The starting design was an antibody Fv directed against a recombinase family protein from Bacilli, possibly a single domain of it.

Target sequence: MKIGYARVSTGLQNLDLQEDSLKSEGCQKIFTDKISGAKSKRPGLKNAIDFAREGGTIVVWQLDRLGRNMQDLITIVNLLNDRGISFYSIQENITMDKSSSTGQLMFHLFAAFAE

Starting design: VH: EVQLQQSGPELVKPGASVKMSCKASGYTITSRVMHWVKQKPGQGLEWIGYIILYYGIAKYNEKFKGKATLTSDKSSSTAYMELSSLTSEDSAVYYCARLGPKMYWGQGTLVTVSA VL: DIVMTQSPATLSVTPGDRVSLSCRASQSIFDNLHWYRQKSHESPRLLIKYANELASGIPSRFSGSGSGSDFTLSINSVEPEDVGVYYCQNDDIFTSTFGSGTKLEIK

Co-folded model of the target and the binder:
């Protein structure tokens, strides 16, 4: 089961494009956050994960929708894997699941950020 | 088959510090996230925080910031918790645990703070 | 933060009774709710996962129901070995939240 997650900050963010891409990827339900100020709770992401369950996949448009920086991404992906939830980022074409090694995660993240 | 082995009981004086350990072993020892939970005698469960073993990235319940410090040694699959400035309120059993659908709990470490 | 509220705090019953334990979340958590039992001097043991799925090795007299914010653990016919404290938990990715517990006693 694919569960979409979209995030925008305040201002002119294109949530429609994220949602269209997530729907085209086959996401059955999409959760969103409209976050200003950067520090905060992400109730949309929490809800997406609560809904997904073990065996589900969280789908985002690109990595920076899931995490704010490298450490945040590492944290979230490891928390998802520990719950048996996979993730897929459309833009970077990165899939991570329980079978992915720690080295595979770091390699994908470094490659993505080098661009 | 999966085991979380915690260090033995500790009897300590007020004002001191104590460091306890939790070693993960078994065929599915690739658990990436280790939680810590406090239980005072006759009371409920209280979440302290988690650590991502490989990266040493920790998150704390605000109540325990400054009281608990989580560290890890990825080469031995061991998580550590240090409690500082001990008072009688810190007397409890402390569990390490993997939470979620494949739950595992350590046997607990009893900490007794006595003048 | 999500608050998990359990009721009653204590439940005294006779063996063979059917009992129900309540757990409420302060906001919708869908079905991401787990039930544990902790016997005296033991680590907690998983009973029900995802609101209604019986964990491996747990007797069929245990069942769970509910979704969203209102959840129930039922014991069809209480046995003496069911004595203990029952906790509900939301397995939140950012924090973990336990209910205050319901103590089940015989008599």
């Amino acid at each position: 089961m694919k569960i979409g997650y979209a995030r925008v900050s305040t201002g002119l963010q294109n949530l429609d494009l994220q949602e269209d891409s997530l729907k085209s990827e086959g996401c059955q339900k999409i959760f969103t956050d409209k976050i200003s100020g950067a520090k905060s709770k992400r109730p949309g992401l929490k809800n997406a994960i609560d809904f997904a369950r073990e065996g589900g996949t969280i789908v985002v448009w690109q990595l920076d929708r899931l995490g704010r920086n490298m450490q945040d991404l590492i944290t979230i992906v490891n928390l998802l894997n520990d719950r048996g939830i996979s993730f897929y980022s459309i833009q970077e074409n990165i899939t991570m699941d329980k079978s992915s090694s720690t080295g595979q995660l770091m390699f994908h993240l470094f490659a993505a950020f080098a661009e | 088959e999966v085991q979380l082995q915690q260090s033995g009981p500790e009897l300590v004086k007020p004002g001191a510090s104590v460091k306890m350990s939790c070693k993960a072993s078994g065929y599915t020892i690739t658990s990436r996230v280790m939680h810590w939970v406090k239980q005072k005698p006759g009371q409920g469960l209280e979440w302290i925080g988690y650590i991502i073993l490989y990266y040493g990235i920790a998150k704390y319940n605000e109540k325990f910031k400054g009281k608990a410090t989580l560290t890890s040694d990825k080469s031995s699959s061991t998580a550590y918790m240090e409690l500082s400035s001990l008072t009688s309120e810190d007397s409890a059993v402390y569990y390490c645990a993997r939470l979620g659908p494949k739950m595992y709990w350590g046997q607990g470490t009893l900490v007794t703070v006595s003048a | 933060d999500i608050v998990m509220t359990q009721s009653p705090a204590t439940l005294s019953v006779t063996p063979g009774d059917r009992v129900s334990l309540s757990c409420r979340a302060s906001q919708s958590i869908f079905d991401n709710l787990h039930w544990y039992r902790q016997k005296s001097h033991e680590s907690p043991r998983l009973l029900i996962k995802y609101a209604n799925e019986l964990a491996s090795g747990i007797p069929s007299r245990f069942s769970g129901s509910g979704s969203g914010s209102d959840f129930t653990l039922s014991i069809n016919s209480v046995e003496p070995e069911d004595v203990g404290v029952y906790y509900c938990q939301n397995d939140d990715i950012f924090t973990s939240t336990f209910g205050s517990g319901t103590k089940l006693e015989i008599k």

All structures and binding changes described here were predicted by computation, not observed. Numbering is sequential along each chain; antibody residues are marked heavy or light, and all others belong to the target.

The light chain lay against the target helix spanning Leu45 to Phe51 and formed salt bridges with Arg53 and Arg83. The heavy chain covered the helix running from Gln71 to Arg83 and reached Thr102 and Met106. Each variant was made from, and compared with, the parent sequence, meaning the best design up to that point.

## Variant 1

Heavy Ser31Glu replaced a CDR-H1 serine that grazed target Asp82. The predicted bond with the target was as strong as in the parent sequence, which was retained. The glutamate hydrogen-bonded to Thr102, a gain perhaps offset by the cost of stripping water from its charge.

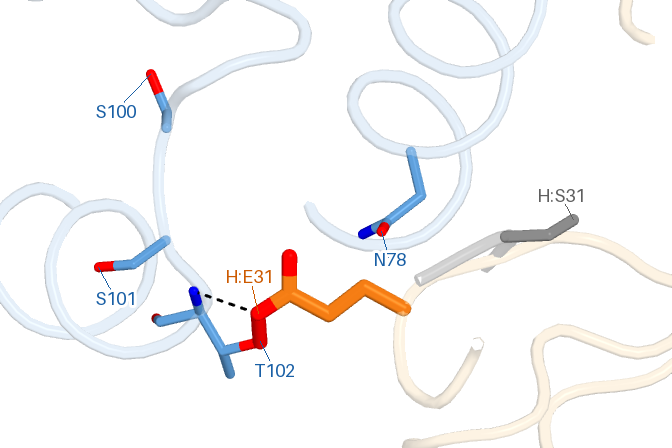
Heavy Ser31Glu is shown with target Asn78, Ser100, Ser101 and Thr102 (old side chain gray, new orange, target blue). Each close-up shows one of several predicted models, with close polar atoms joined by dashes; the text goes by what most predictions agree on, which may be fewer bonds.

## Variant 2

Heavy Tyr54Arg, heavy Leu99Pro and light Asp91Glu altered residues that, respectively, rested on target Thr102, brushed Asp82 and formed a salt bridge with Arg83. Put simply, the changes were predicted to make the antibody stick less tightly, and were dropped. The arginine hydrogen-bonded to Thr102, the proline made no lasting contact, and the glutamate touched Arg83 without the salt bridge. That loss may have mattered, although no change was isolated.

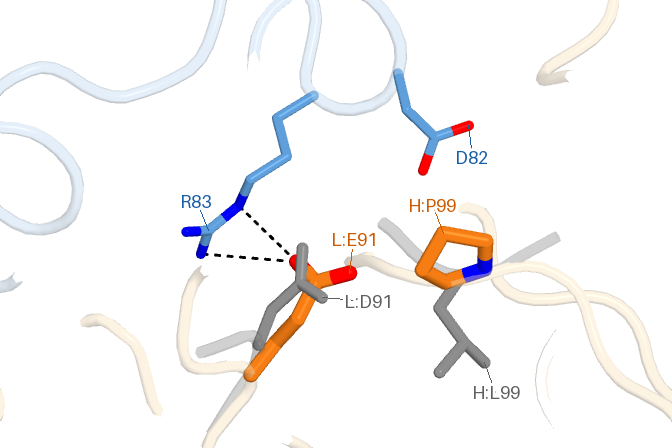
Light Asp91Glu and heavy Leu99Pro are shown with target Asp82 and Arg83.

## Variant 3

Heavy Tyr50Thr and heavy Ile57Met replaced CDR-H2 residues lying against target Leu79 and Gln71, while light Ile29Arg replaced one skimming Lys46 and Asp50. The computed effect on binding was detrimental, and the parent sequence stood. The antibody shifted, with only the methionine among the new residues engaged, at Met106, Phe107 and Phe110. Lost packing on Leu79 may have contributed.

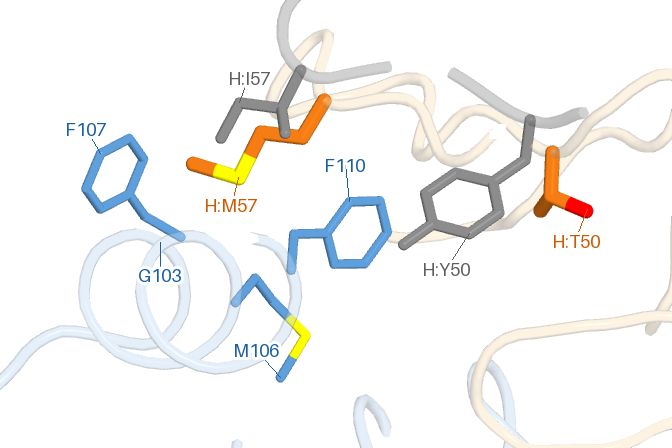
Heavy Ile57Met and heavy Tyr50Thr are shown with target Met106, Phe107 and Phe110.

## Variant 4

Heavy Val33Tyr enlarged a CDR-H1 residue nestled against target Leu79 and Asp82. Following this change, the modelled complex was far less stable, so valine stayed. The antibody could not be placed reliably, leaving the new contacts unknown. The ring was probably too bulky for the space against the helix.

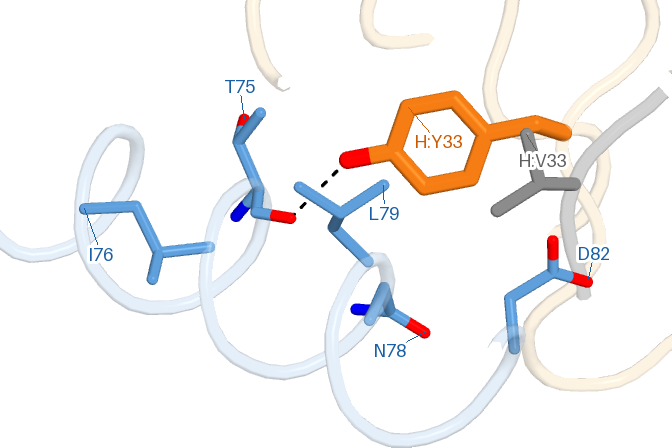
Heavy Val33Tyr is shown with target Thr75, Asn78, Leu79 and Asp82.

## Variant 5

Heavy Tyr50Phe removed the hydroxyl from a ring contacting target Leu79. Predicted binding was as strong as in the parent sequence, and the change was not adopted. Phenylalanine lay against Thr75 and Leu79, suggesting that the ring sufficed for this packing.

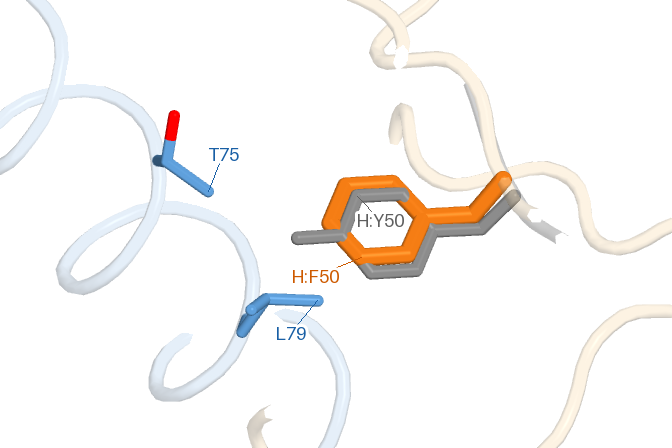
Heavy Tyr50Phe is shown with target Thr75 and Leu79.

## Variant 6

Heavy Lys102Gly removed a CDR-H3 charge near target Lys98. In CDR-L1, light Phe30Tyr altered a ring set against target Phe31, Asn47, Asp50 and Phe51, and light Asp31Glu lengthened a salt-bridge partner of Arg53. Together, the changes were predicted to make the antibody stick more tightly, and this became the parent sequence.

Both light-chain residues kept their partners, while the glycine made no lasting contact. Nearby, light Ile29 and light Asn90 engaged Asp50, and light Asp92 gained a salt bridge with Lys46. Relief of repulsion between the lysines plausibly helped, but the credit could not be divided.

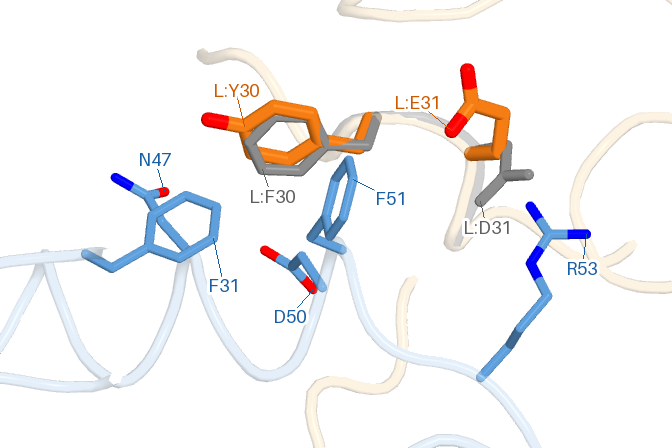
Light Phe30Tyr and light Asp31Glu are shown with target Phe31, Asn47, Asp50, Phe51 and Arg53.

## Variant 7

Light Tyr50Asp replaced a CDR-L2 ring leaning on target Arg53. The predicted effect on binding was detrimental, so tyrosine was kept. The antibody sat differently, with the aspartate paired to Arg68. A short acid apparently could not replace the broad surface that the ring offered Arg53.

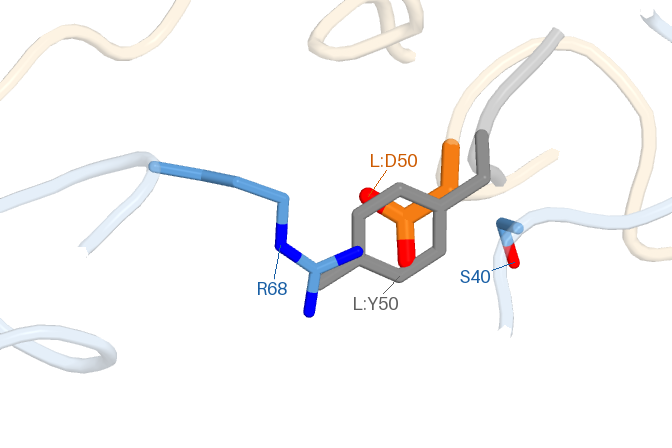
Light Tyr50Asp is shown with target Ser40 and Arg68.

## Variant 8

Heavy Pro101Leu changed a CDR-H3 residue that only just reached target Glu54 and Arg83. Afterward, the modelled complex was more stable, and the change was carried forward. Leucine fitted against Glu54, Arg83, Gly84 and Lys98, and its backbone hydrogen-bonded to that of Asp82. Both its longer reach and its backbone NH, which proline lacks, may have helped.

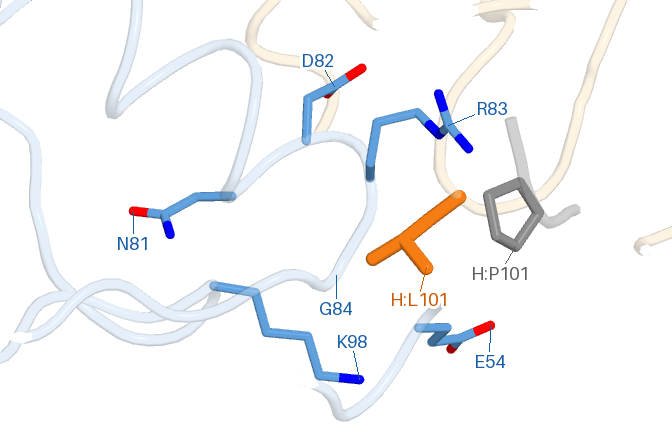
Heavy Pro101Leu is shown with target Glu54, Asp82, Arg83, Gly84 and Lys98.

## Variant 9

Heavy Arg98Val replaced the CDR-H3 salt-bridge partner of target Asp82. The computed bond with the target was about as strong as in the parent sequence, which remained in place. Valine made no persistent contact, and heavy Arg32 lost hydrogen bonds to Asp82 and Ser100. The contacts did not explain why these losses were tolerated.

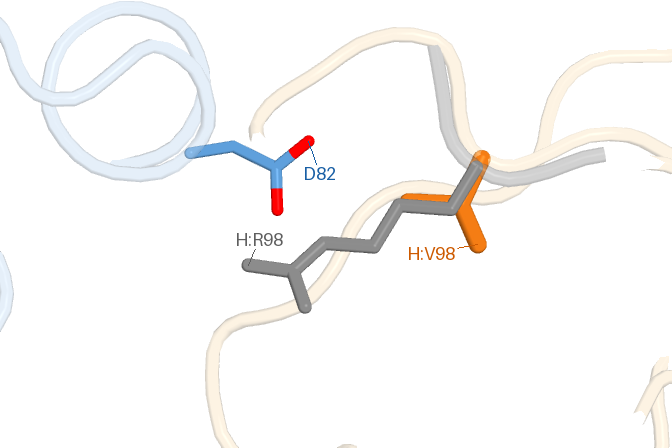
Heavy Arg98Val is shown with target Asp82.

## Variant 10

Heavy Tyr54Lys, light Ile29Leu and light Asp92Ser replaced residues that, respectively, touched target Thr102, touched Asp50 and formed a salt bridge with Lys46. In short, the antibody was expected to stick less tightly, and the set was discarded. In a different pose, the lysine and leucine were disengaged and the serine grazed Arg68, Asn69 and Met70. Losing the Lys46 pairing may have unseated the light chain.

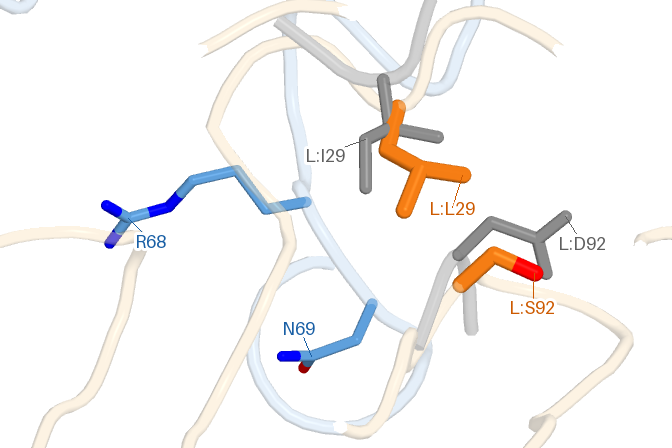
Light Asp92Ser and light Ile29Leu are shown with target Arg68 and Asn69.

## Variant 11

Light Ile29Leu and light Asp92Ser again replaced partners of target Asp50 and Lys46, now alongside heavy Ser31Glu near Asp82. The modelled effect on binding was detrimental, and none was kept. The antibody moved again, with the serine near Arg68 and the glutamate hydrogen-bonded to Asn78. The recurrence implicated the shared light-chain changes without distinguishing between them.

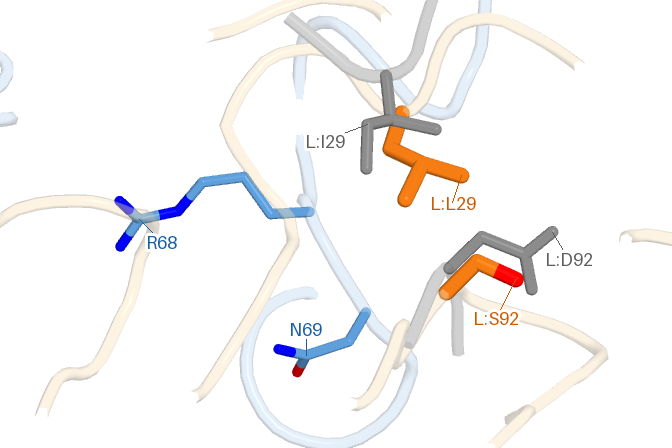
Light Asp92Ser and light Ile29Leu are shown in this variant with target Arg68 and Asn69.

## Variant 12

Light Tyr30His exchanged the ring contacting target Phe31, Asn47, Asp50 and Phe51. Following this change, the predicted complex was far less stable, and tyrosine stayed. Histidine still touched Asn47 and Asp50 but neither phenylalanine. It was probably too small and polar for that aromatic patch.

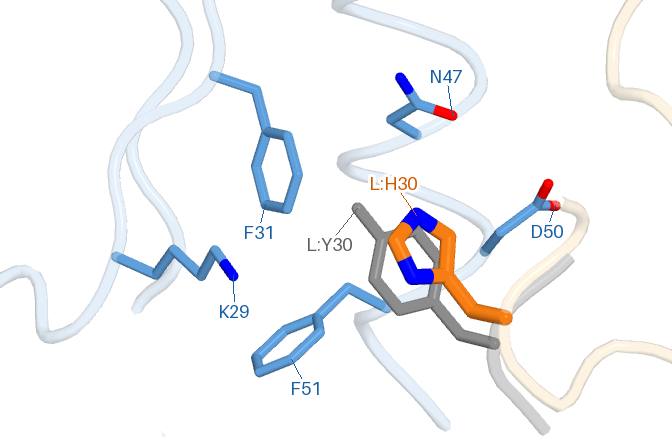
Light Tyr30His is shown with target Phe31, Asn47, Asp50 and Phe51.

## Variant 13

Heavy Ser31Glu, at the fringe of target Asp82, was combined with heavy Leu53Pro and heavy Met103Ala, at positions lacking stable target contact. Predicted binding was as strong as in the parent sequence, which was retained. The glutamate merely brushed Asp82 and the others stayed clear, consistent with peripheral roles. Asp82 lost hydrogen bonds to the backbones of heavy Arg32 and heavy Leu101 but bonded to that of heavy Val33, perhaps compensating.

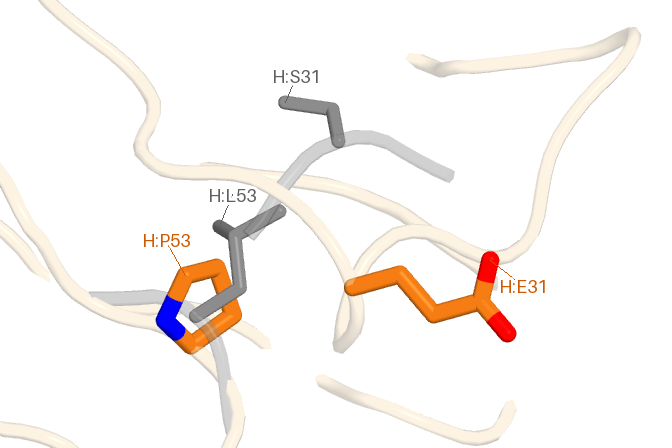
Heavy Ser31Glu and heavy Leu53Pro are shown, with no target residue near enough to draw.

## Variant 14

Heavy Ser31Val altered the serine beside target Asp82, heavy Tyr55Ala removed a ring covering Ile74, Thr102 and Met106, and light Tyr30Lys removed the ring on Phe31 and Phe51. Put simply, the antibody was predicted to stick far less tightly, and the set was dropped. In a new pose, the valine and alanine were disengaged, and the lysine paired with Asp64 near the like-charged Arg65. Lost aromatic packing on either or both chains was the likely cause.

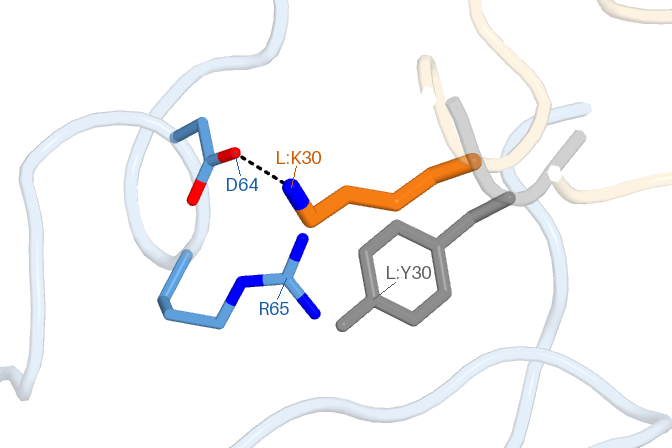
Light Tyr30Lys is shown with target Asp64 and Arg65.

## Variant 15

Light Asn32Trp replaced a hydrogen-bond partner of target Asp50 and Arg83, light Tyr50Lys a ring contacting Arg53 and Glu54, and light Asp91Glu an acid paired with Arg83. The computed effect on binding was strongly detrimental, and the parent sequence stood. No dependable placement emerged. Crowding by tryptophan and repulsion between lysine and Arg53 were possible causes.

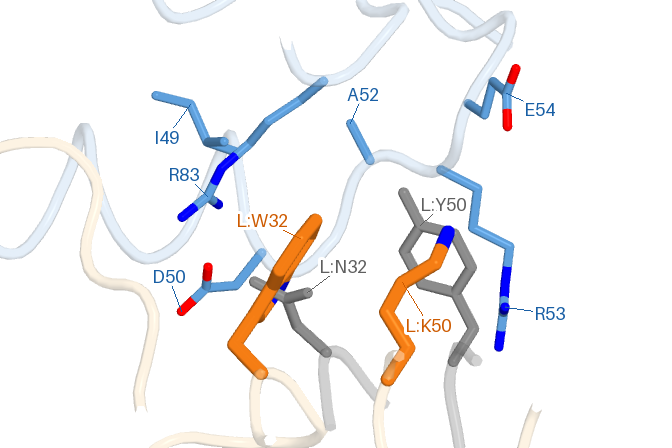
Light Asn32Trp and light Tyr50Lys are shown with target Asp50, Arg53, Glu54 and Arg83.

## Variant 16

Heavy Ile52Gln changed a residue seated on target Thr75 and Asn78, while heavy Leu99Lys and light Gln27Asp changed residues skirting Arg83 and Lys46. The resulting complex was predicted to be far less stable, and the changes were not kept. The glutamine hydrogen-bonded to Thr75, the lysine approached Arg83, and the aspartate made no lasting contact. Lost nonpolar packing and charge repulsion may both have contributed.

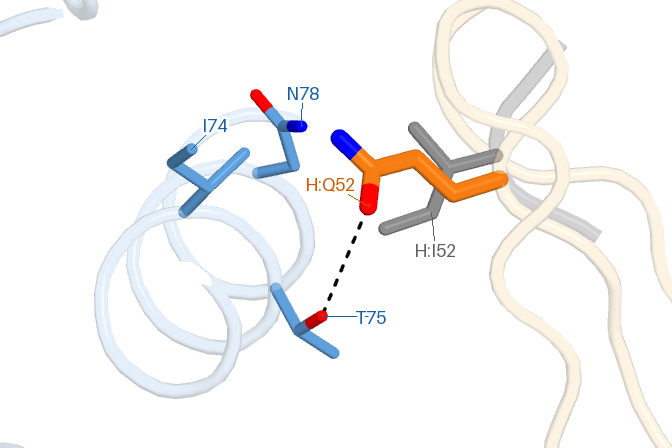
Heavy Ile52Gln is shown with target Ile74, Thr75 and Asn78.

## Variant 17

Heavy Tyr50Gly removed the ring on target Thr75 and Leu79, heavy Gly100Ala added a methyl beside Asp82 and Arg83, and light Asp92Glu lengthened the acid paired with Lys46. The predicted bond with the target was much weaker than in the parent sequence, which was retained. The alanine pressed against Asp82 and Arg83, but the glycine was disengaged and the glutamate touched Lys46 without a salt bridge. Heavy Val33 also left Leu79, so uncovering that leucine plausibly contributed.

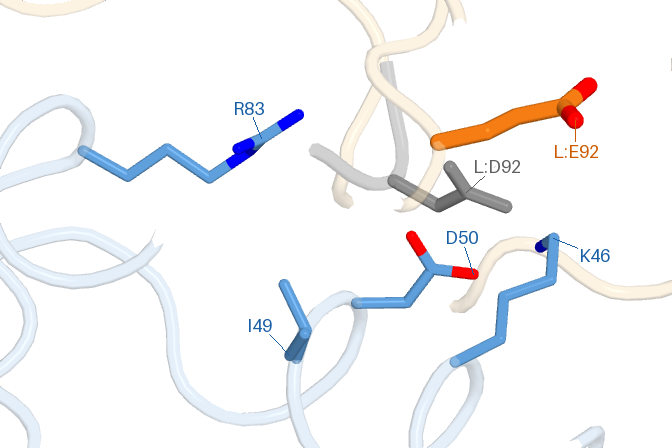
Light Asp92Glu is shown with target Lys46, Ile49, Asp50 and Arg83.

## Final design and target preferences

The best design was variant 8, carrying heavy Pro101Leu, heavy Lys102Gly, light Phe30Tyr and light Asp31Glu. It was predicted to bind better than the starting design, and its interface was modelled with moderate confidence.

Final design: VH: EVQLQQSGPELVKPGASVKMSCKASGYTITSRVMHWVKQKPGQGLEWIGYIILYYGIAKYNEKFKGKATLTSDKSSSTAYMELSSLTSEDSAVYYCARLGLGMYWGQGTLVTVSA VL: DIVMTQSPATLSVTPGDRVSLSCRASQSIYENLHWYRQKSHESPRLLIKYANELASGIPSRFSGSGSGSDFTLSINSVEPEDVGVYYCQNDDIFTSTFGSGTKLEIK

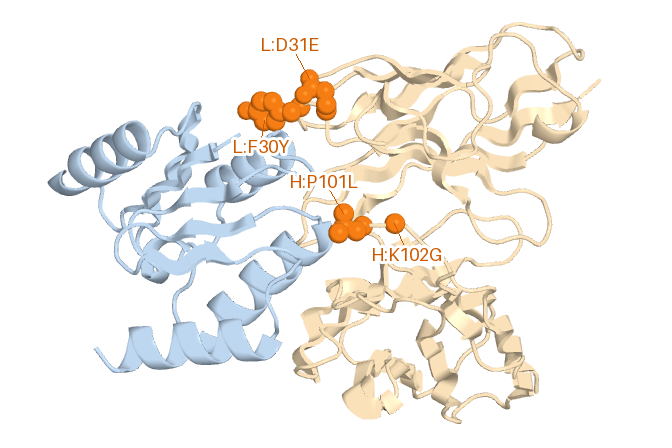
The final complex is shown with the target pale blue, the antibody pale orange and the changed side chains as orange spheres.

Judged from single changes, the predictions favored a large aromatic ring at light 30 against target Phe31 and Phe51, tyrosine at light 50 against Arg53, compact valine at heavy 33 beside Leu79, and leucine over proline at heavy 101 near Arg83. Either tyrosine or phenylalanine served at heavy 50, while heavy 31 and heavy 98 tolerated the single changes tried.

Less certainly, because the changes came in groups, they favored nonpolar packing at heavy 52 and heavy 55, asparagine at light 32, and aspartates at light 91 and light 92 facing Arg83 and Lys46. They disfavored giving up the contacting rings, adding bulk at heavy 33, and placing lysine near target Arg83 or Lys98.